Designing a minibinder against the cyanophage Pam3 plug protein gp18

The surface covered by this binder was a patch of β-strands and neighbouring loops on the cyanophage baseplate Pam3 plug gp18 domain-containing protein. It included the target's N-terminal stretch and combined hydrophobic side chains, charged groups and exposed backbone. The binder was a helical protein of 67 residues.

Target sequence: MEKMNQIVISALPFQEFSCVLDGQNCVIRLRQVAEYLFCDLMVEGVQIFAGRRCCVGTDINCYPTPLFSGRLFFVDTLGNSDPQYEGLNSRWILIYEEAGNAVTTAGN

Starting binder sequence: QSLLERFDELIDEFKNAGSDKERSRIFKELQELRREIEAAFLNAPMSPAERAEEIRSIYKKMIELNN

Predicted complex (target, then binder):
């Protein structure tokens, strides 16, 4: 079982792609609007969220749901700044981490 | 013992674990230690290139445990 994956993305102001997370077919859209990067997520054809602002230190999906129980988040390898499209997949990497088997309240 | 040395020890323990329950426990410890390391790096006297290399190494090691 996959516990953690880096989702490979591009340094583009707009992108949409498919990936498999926890055995589910997902579509992720990333779009840069001014200094903000926004994310849309669809899982098995169901939109889970749209227009979610990507911030470092906060999971993009906010909280687990039955259709999407893991953690989706950006890591700033150089500091603690929100992602910008020019640095996607270099300075900022997109991580998916599965929920695990035990109840946990660990930070991040 | 440094945080990075302890991290590598937990990686080895995960690889040598004998059960899924043990692997899940060790992975939880890795998640917690990763957070500690990232917090420590925010104020460490590291160049941006050094920090990026170490952060990527930590994430790569955890991702490789899937395979």
């Amino acid at each position: 079982m996959e516990k953690m994956n880096q989702i490979v993305i591009s340094a583009l102001p707009f992108q949409e792609f498919s990936c498999v997370l926890d055995g589910q077919n997902c579509v992720i859209r990333l779009r840069q609007v001014a200094e903000y990067l926004f994310c849309d997520l669809m899982v098995e054809g169901v939109q889970i969220f749209a227009g979610r602002r990507c911030c470092v230190g906060t999971d993009i999906n906010c909280y687990p749901t039955p259709l999407f129980s893991g953690r989706l988040f950006f890591v700033d390898t150089l500091g603690n700044s929100d992602p910008q499209y020019e640095g996607l997949n270099s300075r900022w990497i997109l991580i998916y981490e599965e929920a695990g088997n035990a109840v946990t309240t660990a930070g991040n | 013992q440094s945080l990075l040395e302890r991290f590598d020890e937990l990686i080895d323990e995960f690889k040598n674990a004998g059960s899924d329950k043990e692997r899940s426990r060790i992975f939880k410890e890795l998640q917690e230690l990763r957070r500690e390391i990232e917090a420590a790096f925010l104020n460490a006297p590291m160049s941006p290139a050094e920090r990026a290399e170490e952060i990527r190494s930590i994430y790569k090691k955890m991702i490789e445990l899937n395979n």

In each round, a script made replacements in the incumbent, the best design up to that point. All structures and binding outcomes were computed, not measured.

Round 1. The binder received Arg56His and Ile63Trp, both in helix 3. Arg56 had hydrogen-bonded to the backbone of target Ser90, while Ile63 had rested against target Met4, Asn5 and Gln6. The result was a large loss of predicted affinity, and the starting design stayed. The variant could not be placed reliably on the target. Histidine may have been too short or tryptophan too bulky, but their effects could not be separated.

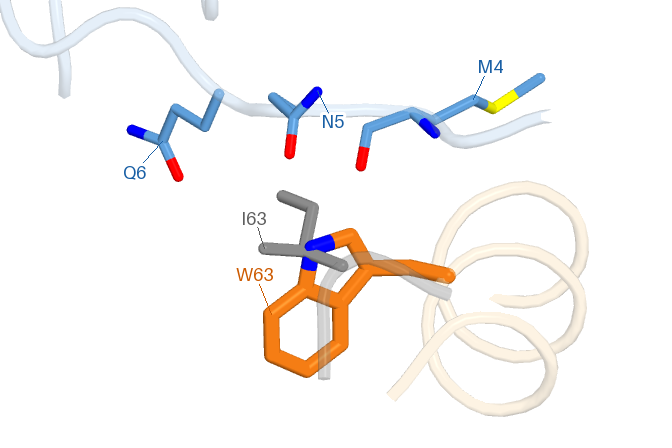
Ile63Trp beside target Met4, Asn5 and Gln6, with the old side chain in gray, the new one in orange and the target's residues in blue. Here and below, any dashes link polar atoms that lie close in one sampled model; only those that persist from model to model count as bonds in the text.

Round 2. Phe14Glu and Phe27Asp exchanged two of the binder's aromatic rings for acids. Phe14, in helix 1, had no consistent target contact, whereas Phe27, in helix 2, had leaned on target Lys3. Next to the incumbent, the variant was predicted to bind worse, and it was dropped. Its position was uncertain, although lost packing or added negative charge could have been responsible.

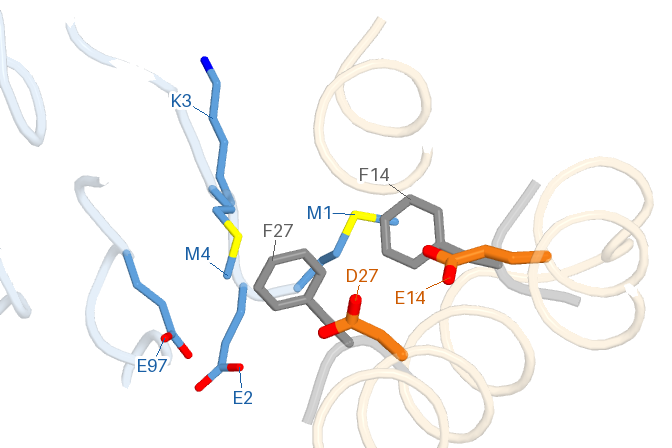
Phe27Asp and Phe14Glu, with target Met1 through Met4 and Glu97.

Round 3. Arg51Asn and Arg56Tyr replaced two arginines in binder helix 3. Arg51 had lain against target Thr77 and Leu78 and hydrogen-bonded to the Leu78 backbone, while Arg56 had bonded to the backbone of target Ser90. According to the prediction, the pair made the binder far worse at holding the target, and neither was kept. No dependable arrangement emerged. Arginine offers hydrogen-bond donors on a long, flexible arm, which these substitutes may have been unable to mimic.

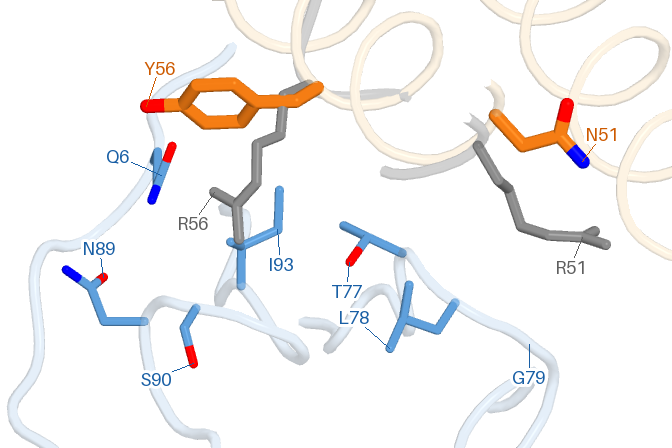
Arg56Tyr and Arg51Asn laid onto the earlier design's pose, with target residues including Thr77, Leu78 and Ser90.

Round 4. Tyr59Lys and Ile63Glu put charges into binder helix 3. Tyr59 had covered target Met4, Val75, Ile93 and Ile95, and Ile63 had touched target Met4, Asn5 and Gln6. The variant's modelled engagement with the target faded sharply, so the incumbent remained. The new contacts were unresolved, but charged groups probably paid a high price for leaving water to sit on this largely hydrophobic surface.

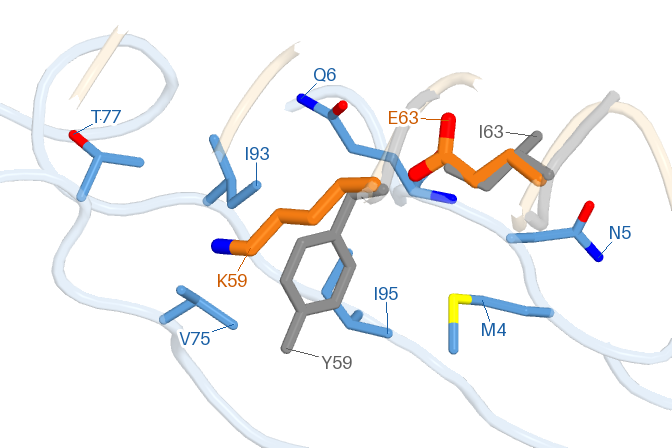
Tyr59Lys and Ile63Glu superimposed on the earlier design's pose, with target residues including Met4, Gln6, Val75 and Ile95.

Round 5. Phe27Glu changed only the binder ring that had leaned on target Lys3. Predicted affinity fell, and the replacement was discarded. An acid near a lysine might suggest a salt bridge, but there was no trustworthy structure to support one. Losing the ring may have cost packing, and the target's nearby Glu2 and Glu97 may have repelled the new charge.

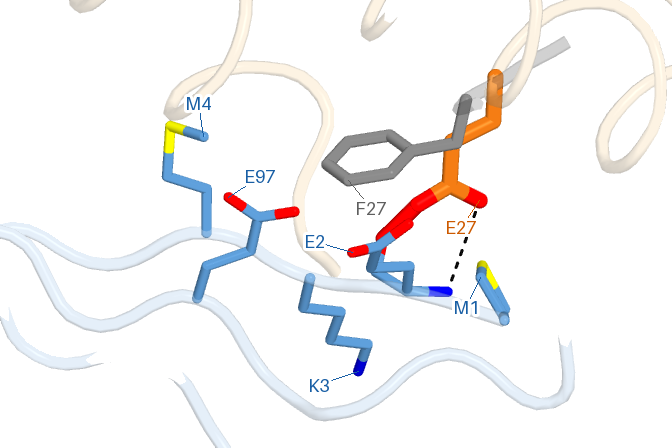
Phe27Glu, with target residues including Glu2, Lys3 and Glu97.

Round 6. Arg34Lys exchanged one positive side chain for another in binder helix 2. Arg34 had formed a salt bridge with target Glu97 while sitting near the similarly charged target Arg71. Compared with the incumbent, the variant was expected to bind far worse, and it was set aside. Its placement was unclear. Since the charge was unchanged, arginine's longer reach or broader hydrogen-bonding group probably mattered.

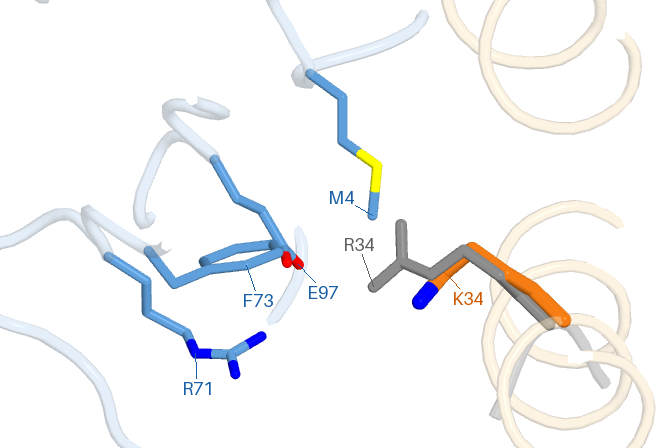
Arg34Lys, with target Met4, Arg71, Phe73 and Glu97.

Round 7. Pro48Trp and Arg51Leu altered the early part of binder helix 3. Pro48 had only grazed target Leu78, while Arg51 had contacted target Thr77 and Leu78 and bonded to the latter's backbone. In the prediction, these replacements left the binder much worse at holding the target, and both were rejected. No clear binding geometry emerged. Leucine's side chain cannot donate a hydrogen bond, which offered one explanation, though tryptophan may also have contributed.

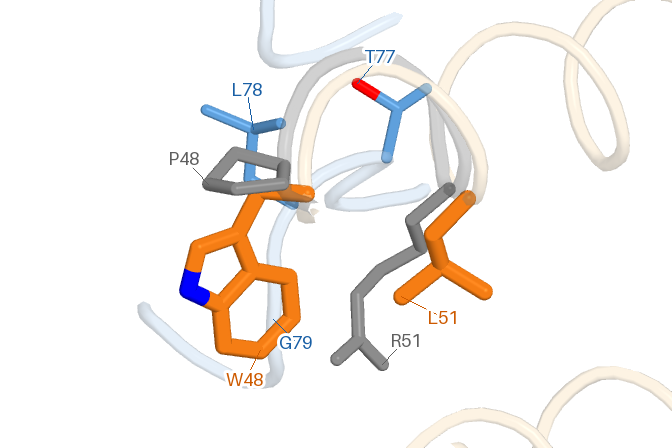
Pro48Trp and Arg51Leu laid onto the earlier design's pose, with target Thr77, Leu78 and Gly79.

Round 8. Phe27Glu was combined with Asn66His. The binder's Phe27 had touched target Lys3, and its Asn66 had rested on target Glu2 while hydrogen-bonding to Asn5 and the backbone of Lys3 and Met4. Engagement with the target was predicted to weaken, and the incumbent stayed. The contacts could not be read reliably. Phe27Glu alone had produced a broadly similar setback, so histidine's own effect remained unclear.

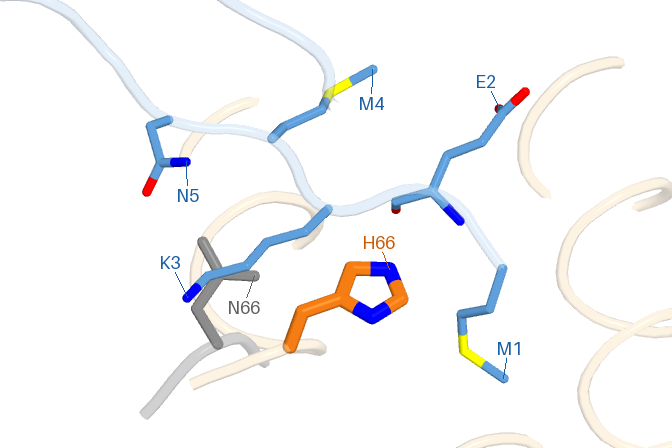
Asn66His, with target Met1 through Asn5.

Round 9. Phe27Tyr and Gln31Phe changed adjacent turns of binder helix 2. Phe27 had contacted target Lys3, and Gln31 had touched and hydrogen-bonded to target Glu97. The pair brought a large gain in predicted affinity and became the incumbent. Tyr27 lay against target Met1, Glu2 and Glu97 and hydrogen-bonded to Glu97, while Phe31 met target Met4, Arg71, Phe73 and Glu97. Binder Phe14 gained contact with target Met1, and binder Arg34 lost both its salt bridge to Glu97 and its proximity to Arg71. Either the added hydroxyl or the added ring could have driven the gain.

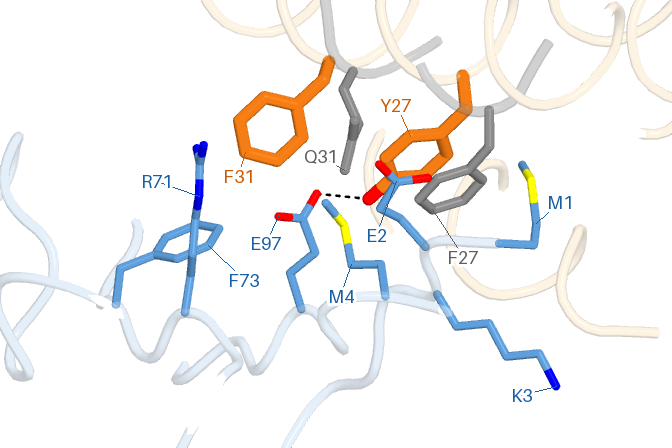
Phe27Tyr and Gln31Phe, with target Met1 through Met4, Arg71, Phe73 and Glu97.

Round 10. Tyr59Trp enlarged the binder ring that now sat on target Met4, Val75 and Ile95. Beside the new incumbent, this variant was predicted to bind far worse, so tyrosine stayed. The complex could not be modelled with confidence. Being aromatic was apparently not enough here, and the wider tryptophan may not have fitted the space.

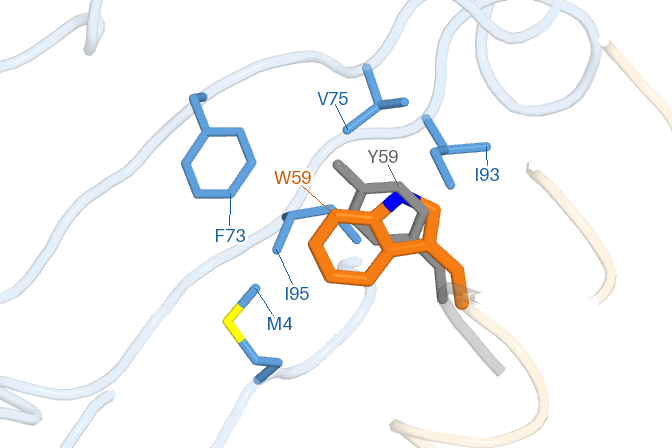
Tyr59Trp, with target Met4, Phe73, Val75, Ile93 and Ile95.

Round 11. Phe31Glu put an acid in place of the binder ring touching target Met4, Arg71, Phe73 and Glu97. According to the prediction, the binder was about as good at holding the target as before, and the incumbent kept Phe31. Glu31 formed a salt bridge with target Arg71 but also pressed against the negative Glu97, and binder Arg34 again came near Arg71. Attraction and repulsion may have roughly balanced. The result also suggested that the ring at position 31 was dispensable.

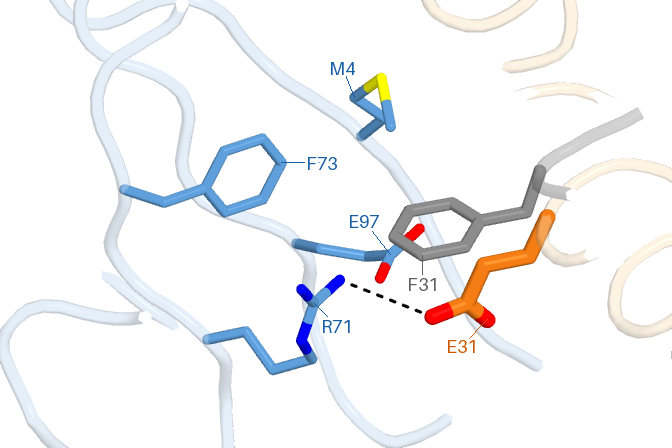
Phe31Glu, with target Met4, Arg71, Phe73 and Glu97.

Round 12. Arg51Lys replaced the binder arginine that lay against target Leu78 and hydrogen-bonded to its backbone. Computed engagement dropped steeply, and arginine was retained. No reliable structure showed what lysine did, but this round isolated position 51. Positive charge alone seemed insufficient, perhaps because the target loop needed the reach and geometry of arginine's flat guanidinium group.

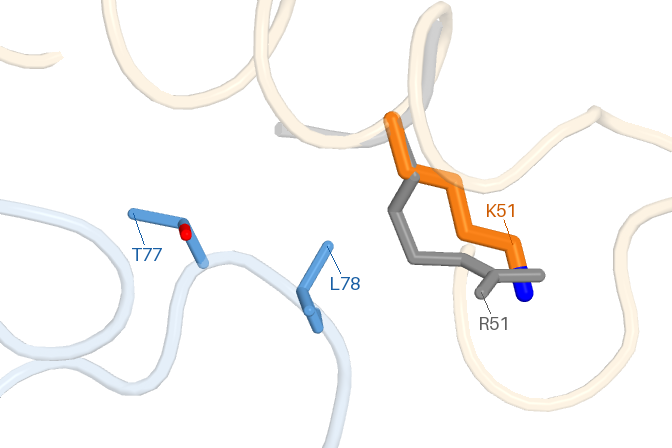
Arg51Lys superimposed on the earlier design's pose, with target Thr77 and Leu78.

Round 13. The binder received Arg51Leu and Tyr59Gly. Arg51 had held target Leu78 through packing and a backbone hydrogen bond, and Tyr59 had covered target Met4, Val75 and Ile95. A large loss of predicted affinity followed, leaving the incumbent unchanged. The binding mode was uncertain. Either replacement could have been responsible, since leucine lacks side-chain donors, while glycine removes the whole ring and tends to destabilize helices.

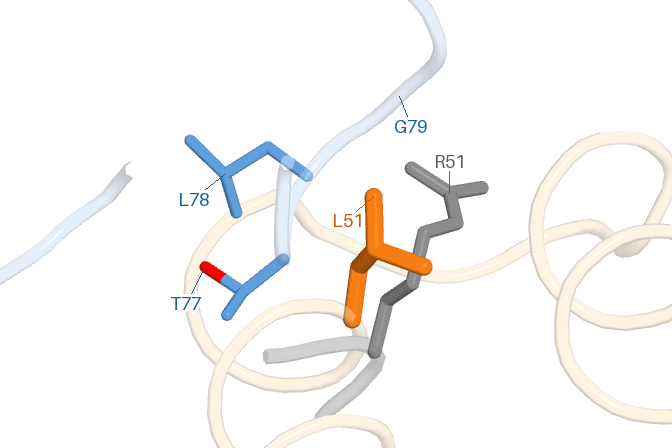
Arg51Leu laid onto the earlier design's pose, with target Thr77, Leu78 and Gly79.

Round 14. Pro48Phe was paired with Ile55Ser in binder helix 3. Pro48 had brushed target Leu78, and Ile55 had rested on target Thr77. Relative to the incumbent, the variant was expected to bind far worse, and it was not carried forward. Its contacts remained unknown. The small, polar serine may have left Thr77 poorly covered, although an effect of replacing proline could not be excluded.

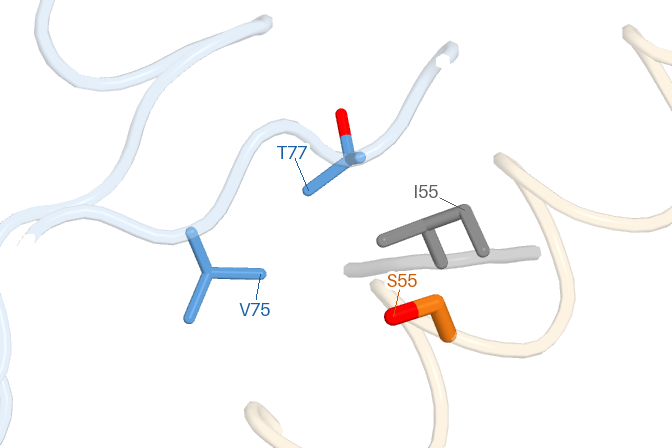
Ile55Ser, with target Val75 and Thr77.

Round 15. Arg51His and Ile63Phe introduced rings toward opposite ends of binder helix 3. Arg51 had bonded to the backbone of target Leu78, and Ile63 had lain along target Met4, Asn5 and Gln6. The prediction made this binder far worse at holding the target, and the incumbent stood. No convincing placement was found. Histidine's shorter reach and phenylalanine's bulk were both plausible causes.

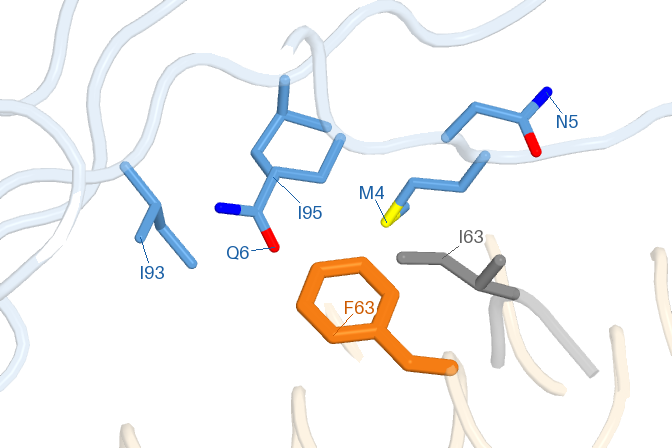
Ile63Phe, with target Met4, Asn5, Gln6, Ile93 and Ile95.

Round 16. Arg51Gln and Tyr59Met replaced the binder's arginine at target Leu78 and its tyrosine over target Met4, Val75 and Ile95. Modelled engagement weakened greatly, and both replacements were dropped. The structure was too uncertain to assign a cause. Glutamine can still donate hydrogen bonds and methionine is hydrophobic, so length or shape probably mattered at one or both sites.

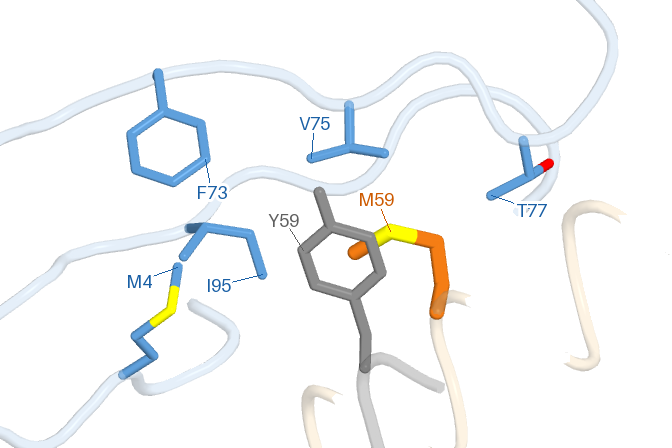
Tyr59Met, with target Met4, Phe73, Val75, Thr77 and Ile95.

Round 17. Phe31Gln returned binder position 31 to its starting residue, removing the ring that touched target Met4, Arg71, Phe73 and Glu97. Predicted affinity rose, and this variant, still carrying Tyr27, became the incumbent. Gln31 again touched and hydrogen-bonded to target Glu97, and binder Arg34 recovered its salt bridge to the same residue. A neutral amide probably suited this spot because it could donate a hydrogen bond to the acid, unlike phenylalanine or a charged glutamate.

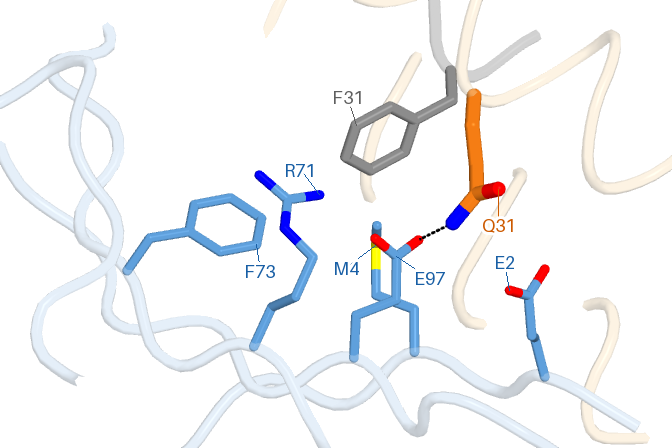
Phe31Gln, with target Glu2, Met4, Arg71, Phe73 and Glu97.

Round 18. Ile55Tyr put an aromatic side chain where the binder's isoleucine had rested on target Thr77. Next to the incumbent, the variant was predicted to bind far worse, and isoleucine stayed. No dependable contacts could be assigned, but tyrosine may have been too large for the gap between the helix and the target loop.

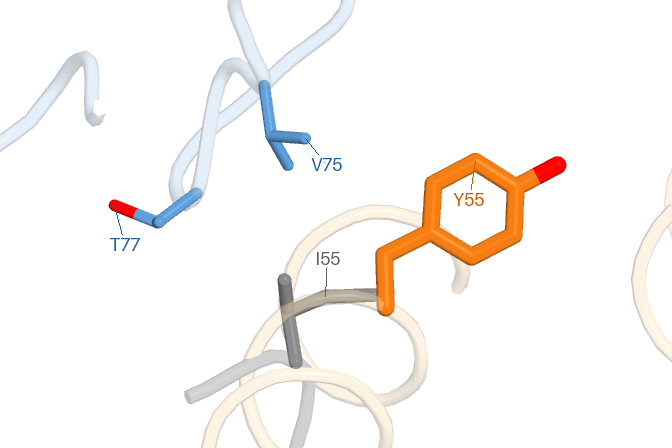
Ile55Tyr, with target Val75 and Thr77.

The best design overall came from round 17 and was predicted to bind far better than the start, with a confidently modelled interface. Because position 31 had returned to glutamine, its only difference from the starting binder was Phe27Tyr. That isolated the improvement to one added hydroxyl group, which probably acted through its hydrogen bond to target Glu97.

Final binder sequence: QSLLERFDELIDEFKNAGSDKERSRIYKELQELRREIEAAFLNAPMSPAERAEEIRSIYKKMIELNN

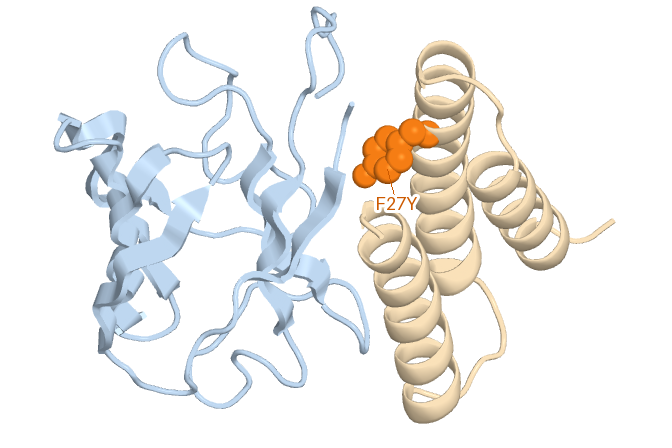
The whole final complex, with the target in pale blue, the binder in pale orange and the side chain changed by Phe27Tyr as orange spheres.

On binder helix 2, the predictions favored hydrogen-bond donors gathered around target Glu97: an aromatic donor at Tyr27, a neutral amide at Gln31 and a salt-bridging arginine at Arg34. In the final model, binder Phe14 and Arg23 also touched target Met1, and binder Lys28 paired with target Glu2, though none of these was tested alone.

On helix 3, they favored keeping Arg51 to bond with the target backbone around Thr77, the compact Ile55 against Thr77 itself, and Tyr59 over the hydrophobic patch of target Met4, Phe73, Val75 and Ile95. Binder Arg56 reached the backbone of target Ser90, while the hydrophobic Ile63 and hydrogen-bonding Asn66 lined the target's N-terminal strand. The case for these three was less certain because they were only changed alongside other positions.

The predictions argued against an acid at binder position 27, larger rings at 55 or 59 and, more tentatively, charges at 59 and 63. They also argued against treating lysine as a stand-in for arginine at 34 or 51, where reach and shape appeared to matter beyond charge alone.